Nanobody design against an aminoacyl-tRNA hydrolase

Target, aminoacyl-tRNA hydrolase from the Terrabacteria group: MYAYVLVRTDISLAQQIVQVGHACLEAGRWFVWPDTPCNLVVLSVANVSDLQAAIERIQLAEVRIALFYEPDHQLGLTAACTEPISGAFRRLFRRFPLWNTDGASSARGPPHPVFS

Starting nanobody, numbered sequentially along the chain: EVQLLESGGGLVQPGGSLRLSCAASGRLSSKTVMGWFRQAPGKGREFVATIVDDRDHTYYGDSVKGRFTISRDNSKNTAYLQMNSLRAEDTAVYYCAAGLAVFQKPTSDWLYQYWGQGTQVTVSS

Predicted starting complex, target first:
Amino acid sequence: MYAYVLVRTDISLAQQIVQVGHACLEAGRWFVWPDTPCNLVVLSVANVSDLQAAIERIQLAEVRIALFYEPDHQLGLTAACTEPISGAFRRLFRRFPLWNTDGASSARGPPHPVFS
Amino acid sequence: EVQLLESGGGLVQPGGSLRLSCAASGRLSSKTVMGWFRQAPGKGREFVATIVDDRDHTYYGDSVKGRFTISRDNSKNTAYLQMNSLRAEDTAVYYCAAGLAVFQKPTSDWLYQYWGQGTQVTVSS
Repeated sequence: MYAYVLVRTDISLAQQIVQVGHACLEAGRWFVWPDTPCNLVVLSVANVSDLQAAIERIQLAEVRIALFYEPDHQLGLTAACTEPISGAFRRLFRRFPLWNTDGASSARGPPHPVFS
Repeated sequence: EVQLLESGGGLVQPGGSLRLSCAASGRLSSKTVMGWFRQAPGKGREFVATIVDDRDHTYYGDSVKGRFTISRDNSKNTAYLQMNSLRAEDTAVYYCAAGLAVFQKPTSDWLYQYWGQGTQVTVSS
């Protein structure tokens, strides 16, 4: 079983992480989860308009989706998480890019600072 | 194709009651979110009520809270709106709506993919 999160990337990286968490909590509130661990896939959308369009498309594919609206900092609708799905329903989500901001962050910077 | 068919509208006196029904046909999932919107002459569409099936969670617009009750019969894939203590300002065309998105404030019409044709409710002495 797979749950898919869509998060806006036009907000800070720290907010993207928080908003993914919120969307998952909403999905946990509204949907029944499998007894075994559900795989989680995080996908990117550019802005609120793209998120809304994605939510509409996901509904047309007969997949339920939980939304999160962030009232703070005027962020609004920031992320959404699907119900757990399997099989052919998963193909819909191949059209969305995987969330990937680690390419911009060189987390493996120099292993030895000059002062240590 | 999914179709929503409203029924139960009509003419009623102030303080009276009506029960609206919305039957869904086609391949609509039993896990759908179903709700009601209304539109009075010369006004925009207003959120009335929504029910989320899996958890029996209900949401009401401020103008109807305490007077209207939404319910659902999953075996018939039908939503009901019990309207009590009706007022002249409740006069409108009532639209059934259905979708697969859940939200803590499900008041925006873009959340709903399927719409009925509407049923007229008139509250007049």

All structures and binding outcomes here were predicted by computation, and none was tested by experiment.

In round 1, R55N and Q113D were predicted to make binding much weaker. In the starting design, CDR2 residue R55 hydrogen-bonded to the backbone of target R29 and F31, and CDR3 residue Q113 rested on target Q59. The variant could not be placed reliably. Asparagine may have been too short to reach that backbone, and aspartate may have been repelled by nearby target E56.

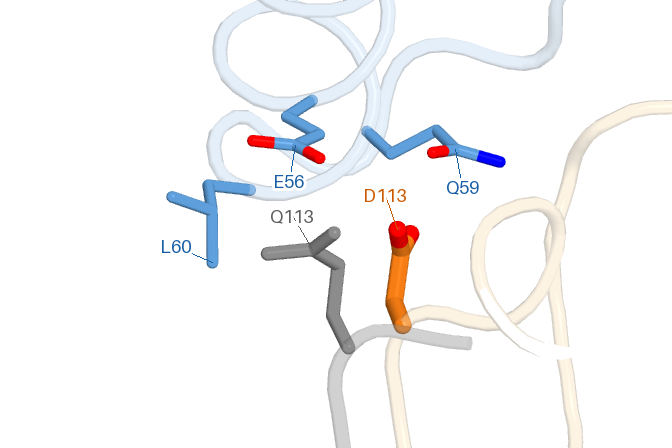
Q113D near target E56, Q59 and L60, with the old side chain gray, the new one orange and target residues blue. The close-ups each come from a single predicted structure, whose polar contacts are dashed; the discussion ignores those that don't recur across predictions.

In round 2, the K31S, H57T, W110V and Q113T variant was predicted to lose much of its affinity. Binder K31 (CDR1), H57 (CDR2), W110 and Q113 (both CDR3) had lain against target R64, W30, the Q52/I55/L77 patch and Q59, respectively. No convincing complex emerged, plausibly because shrinking all of them removed too much contact surface.

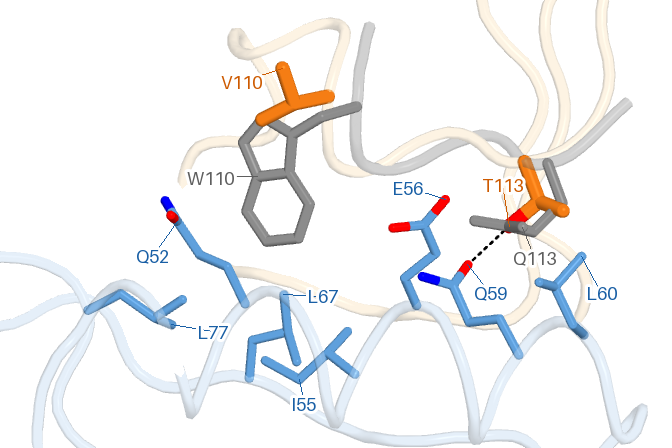
W110V and Q113T with target Q52, I55, Q59 and L77.

In round 3, the computed binding call for K31Q and A101I was a large loss. Glutamine removed the binder's positive charge beside target R64, which might have been expected to help. CDR3 residue A101, however, had touched target L67 and bonded to Q59 through its backbone, and a branched isoleucine may not have fitted there. The variant's position was too uncertain to confirm this.

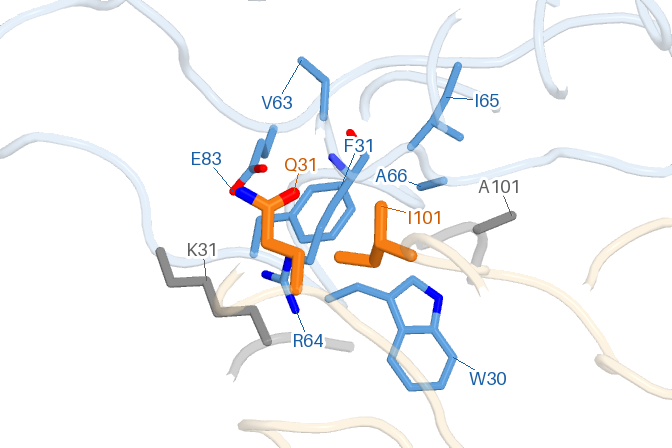
K31Q and A101I laid onto the earlier design's pose, near target W30, F31, R64 and I65.

In round 4, the predicted outcome of L111S and Q113V for target engagement was a large improvement. In CDR3, L111 had only grazed target Q59 and L67, whereas S111 made a backbone hydrogen bond to Q59. V113 extended its predecessor's contact with Q59 to target E56 and L60, and binder Y114 also reached L60. A compact hydrophobic side chain seemed to suit this helix face, though the mutations were not tested separately. Binder D54 lost its salt bridge to target R64, but the variant became the incumbent.

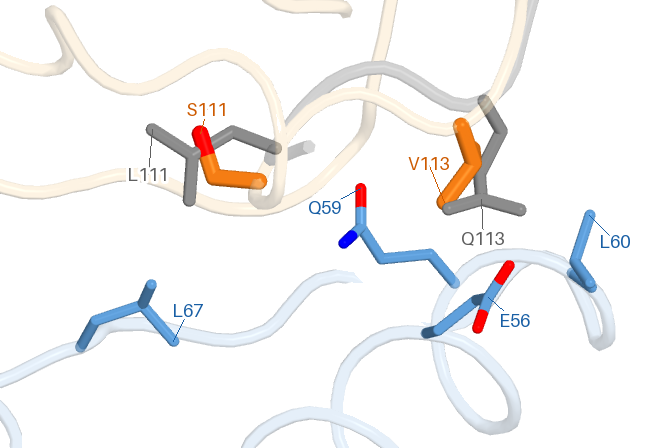
Q113V and L111S with target E56, Q59, L60 and L67.

In round 5, D53T and L100I made modelled binding much weaker. CDR2 residue D53 had merely brushed target W30, and threonine made no lasting contact. In CDR3, I100 kept leucine's packing on target Q59, E62, V63 and R64 but lost the backbone hydrogen bond to I65, at the edge of a target strand. Branching next to the main chain may have disturbed that pairing.

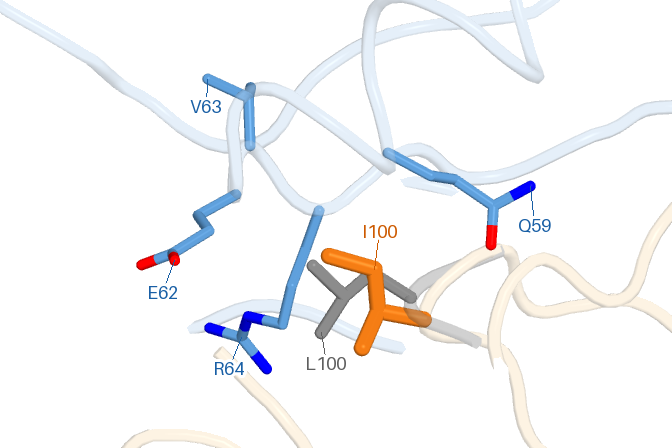
L100I with target Q59, E62, V63 and R64.

In round 6, the Y59K, L100I, F103K and S111K variant was expected to lose a great deal of affinity. Binder Y59 had lightly touched target W30, F103 had packed on L67, and S111 had bonded to Q59. The variant had no dependable placement. Besides repeating L100I, it brought charged lysines to largely hydrophobic surfaces, where shedding their water would probably have been costly.

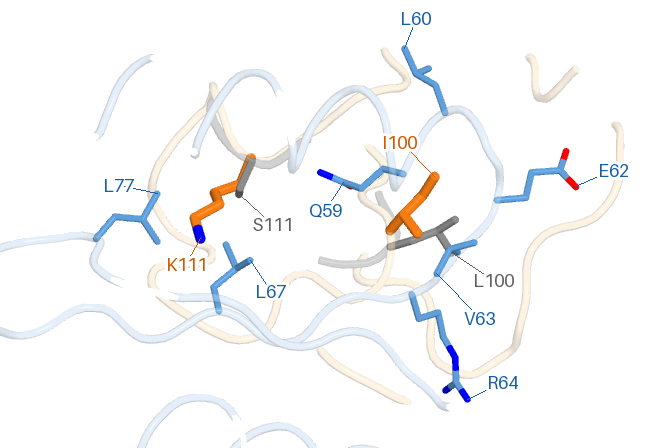
L100I and S111K laid onto the earlier design's pose, near target Q59, V63, R64 and L67.

In round 7, the predicted call for L100Y and S111R was a large loss. Binder Y100 kept the backbone bonds but no longer touched target V63. R111 added packing on target L67 and Y69 and a hydrogen bond to Y69, while binder R27 and Y114 came away from target E62 and L60. The aromatic ring may have fitted the leucine site poorly, and the new contacts did not compensate.

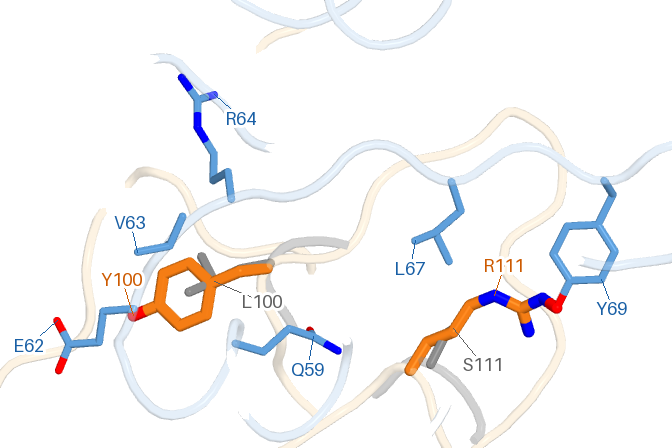
L100Y and S111R with target Q59, V63, L67 and Y69.

In round 8, the computed outcome of L100Q and V113I was a large loss of engagement. Binder Q100 held the backbone bonds but gave up packing on target E62 and V63, suggesting that a polar amide was a poor substitute for leucine's hydrocarbon tip. I113, although larger than valine, lost target E56, and binder R27 again left E62.

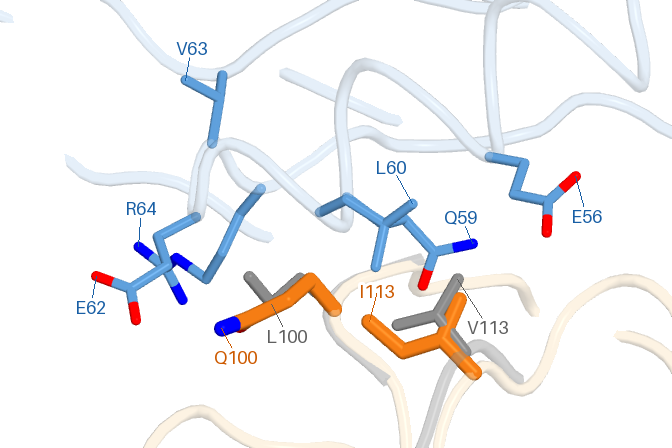
L100Q and V113I with target E56, Q59, L60, E62 and V63.

In round 9, L100P, V102R, F103N and S111N were predicted to weaken binding sharply. CDR3 residue V102 had packed on target W30, F31 and A66 while pairing its backbone with I65 and L67. No trustworthy pose remained. Proline has no backbone NH for strand pairing, and arginine and asparagine put polar groups where V102 and F103 had covered hydrophobic surface, so several causes were plausible.

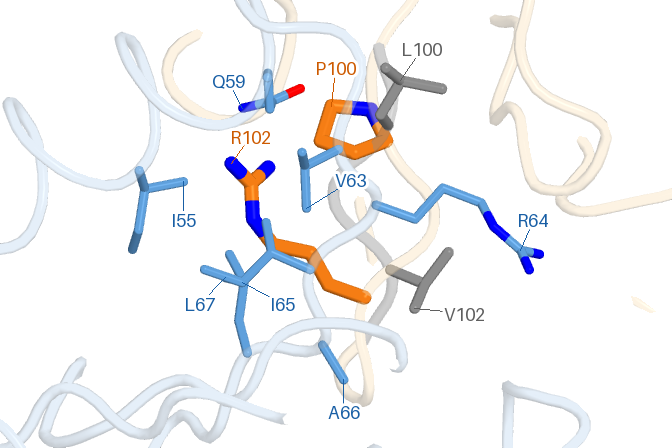
V102R and L100P laid onto the earlier design's pose, near target Q59, I65, A66 and L67.

In round 10, the D53F, L100R, W110H and S111N variant lost much of its predicted affinity. The binder shifted, and its F53 found no stable contact. R100 lost packing on target Q59 and V63, and H110 kept only Q52 from tryptophan's patch of target Q52, I55, L67 and L77. Binder N111 gained contact with target L67 and a hydrogen bond to Y69, apparently too little to offset the lost hydrophobic cover.

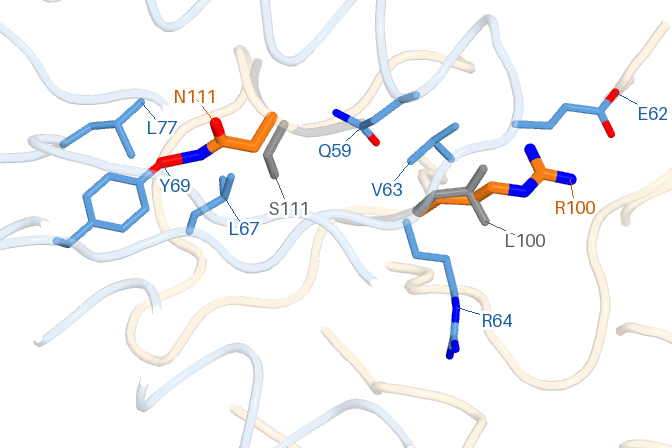
L100R and S111N with target Q59, V63, R64, L67 and Y69.

In round 11, the modelled binding call for K31I, F103I, W110I and Y114F was a loss. Binder I31 let go of target R64, I103 added Y69 to its L67 contact, and F114 stayed on L60. I110 still covered target Q52, I55 and L67 but missed L77, and a backbone bond to Q59 appeared at binder position 110 while the one at 111 disappeared. Isoleucine seemed to replace tryptophan's broad ring only in part.

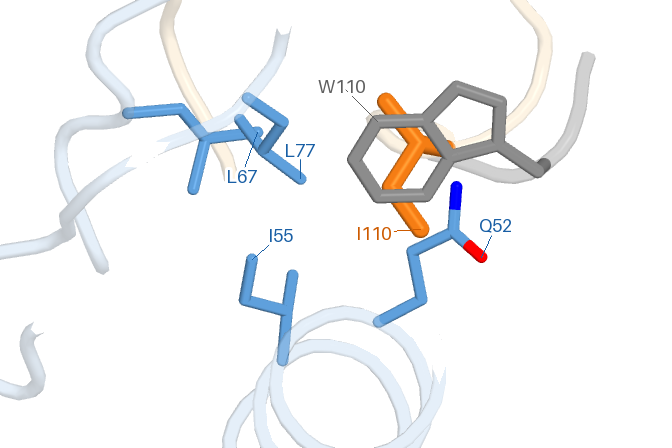
W110I with target Q52, I55, L67 and L77.

In round 12, the predicted outcome of R27L, G99S, V102S and W110F was a large loss. The binder settled in a different pose, with its L27, S99 and F110 making no steady contact. S102 gave up the pairing with target I65 and L67 and the packing on W30 and F31, hydrogen-bonding to Q59 instead. Serine was probably too small and polar to anchor the loop beside those rings.

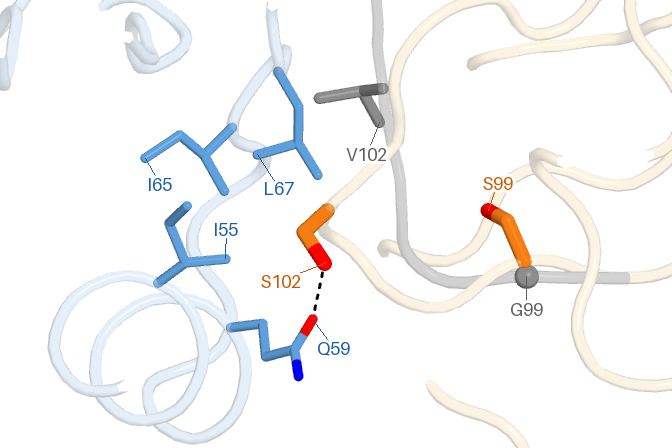
V102S and G99S, with the old binder laid onto the new pose, near target I55, Q59, I65 and L67.

In round 13, L100I and S111T made computed binding much weaker. Binder T111 kept serine's backbone bond to target Q59, but I100 lost the bond to I65, as in round 5, and binder R27 lost E62. Seeing the same defect with different companion mutations strengthened the inference that isoleucine disrupted the strand pairing.

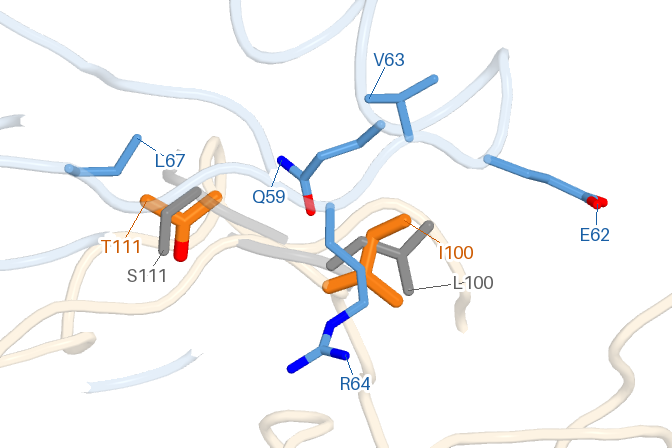
L100I and S111T with target Q59, E62, V63 and R64.

In round 14, the L28T, D54S, V102I and F103V variant was predicted to gain affinity. In CDR1, T28 reached target E62, which leucine had not, and binder E1 added a backbone bond to it. S54, like the aspartate before it, made no steady contact. Binder I102 lost target A66 but kept W30, F31 and the strand pairing, while V103 touched Y69 as well as L67. Binder K31 no longer held its charge close to target R64, and Y114 left L60. The branched hydrophobic residues plausibly suited an extended strand, though the credit could not be divided. This variant became the incumbent.

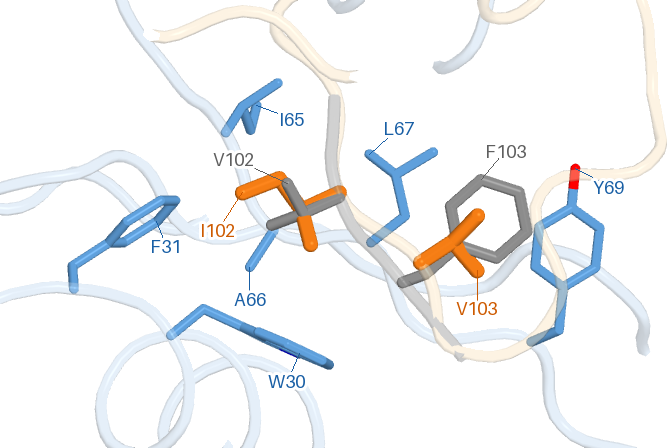
V102I and F103V with target W30, F31, I65, L67 and Y69.

In round 15, the predicted call for V52R and I102P was a large loss. Binder V52 (CDR2) and I102 had both packed on target W30, and the variant could not be positioned with confidence. Proline removed the backbone NH available for pairing with target I65 and L67, and arginine may have crowded W30.

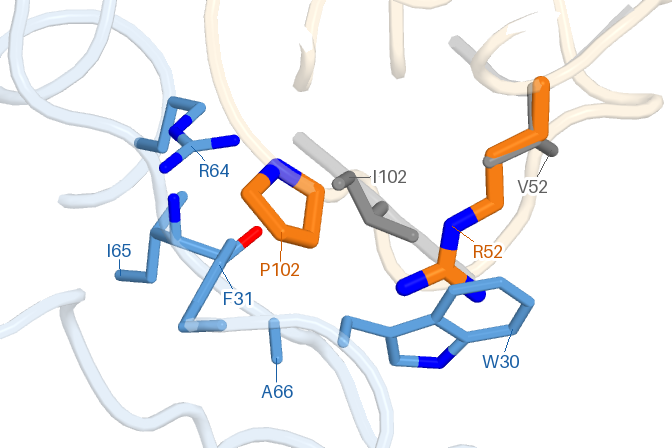
I102P and V52R laid onto the earlier design's pose, near target W30, F31 and I65.

In round 16, the modelled outcome of K105V and S111Y was an improvement in engagement. CDR3 position 105 made no lasting contact with either side chain. Binder Y111 kept the backbone bond to target Q59 and added packing on L67, while W110 lost L67 and a hydrogen bond to Y69, and V103 also lost Y69. Tyrosine may have covered L67 more effectively, but the contacts did not clearly explain the gain. Both mutations were carried forward.

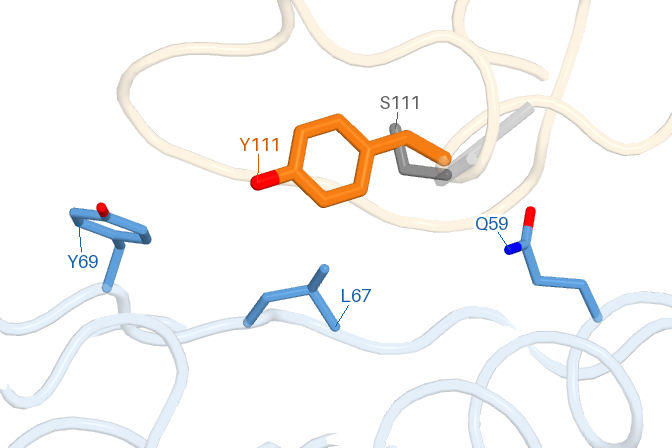
S111Y with target Q59, L67 and Y69.

The round 16 variant was the best overall, with a confidently modelled interface and much stronger predicted binding than the start. It carried L28T, D54S, V102I, F103V, K105V, L111Y and Q113V.

Final nanobody: EVQLLESGGGLVQPGGSLRLSCAASGRTSSKTVMGWFRQAPGKGREFVATIVDSRDHTYYGDSVKGRFTISRDNSKNTAYLQMNSLRAEDTAVYYCAAGLAIVQVPTSDWYYVYWGQGTQVTVSS

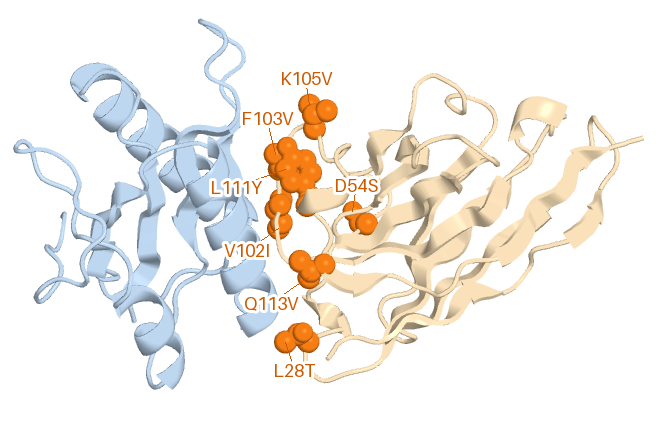
The final complex, with the target pale blue, the binder pale orange and side chains that differ from the start shown as orange spheres.

The predictions favored a hydrophobic CDR3 whose backbone paired with target I65 and L67 and hydrogen-bonded to Q59. At binder position 100 they favored leucine, the only residue seen to keep both the V63 contact and the I65 bond. Alanine served at 101, valine or isoleucine at 102 against target W30 and F31, and a hydrophobic residue at 103 over L67. Tryptophan at 110 spanned target Q52, I55 and L77, serine or tyrosine at 111 bonded to Q59 through the backbone, and valine at 113 fitted against E56, Q59 and L60. Around this core, binder V52 and H57 flanked target W30, K31 packed on R64, and T28 and a salt bridge from R27 engaged E62.

The predictions disfavored replacing binder L100, shrinking W110, and putting proline or polar side chains at positions 100 to 103. Extra hydrogen bonds to target Y69 did not rescue variants that had lost core packing. Because every round combined mutations, these preferences remained inferences about individual positions.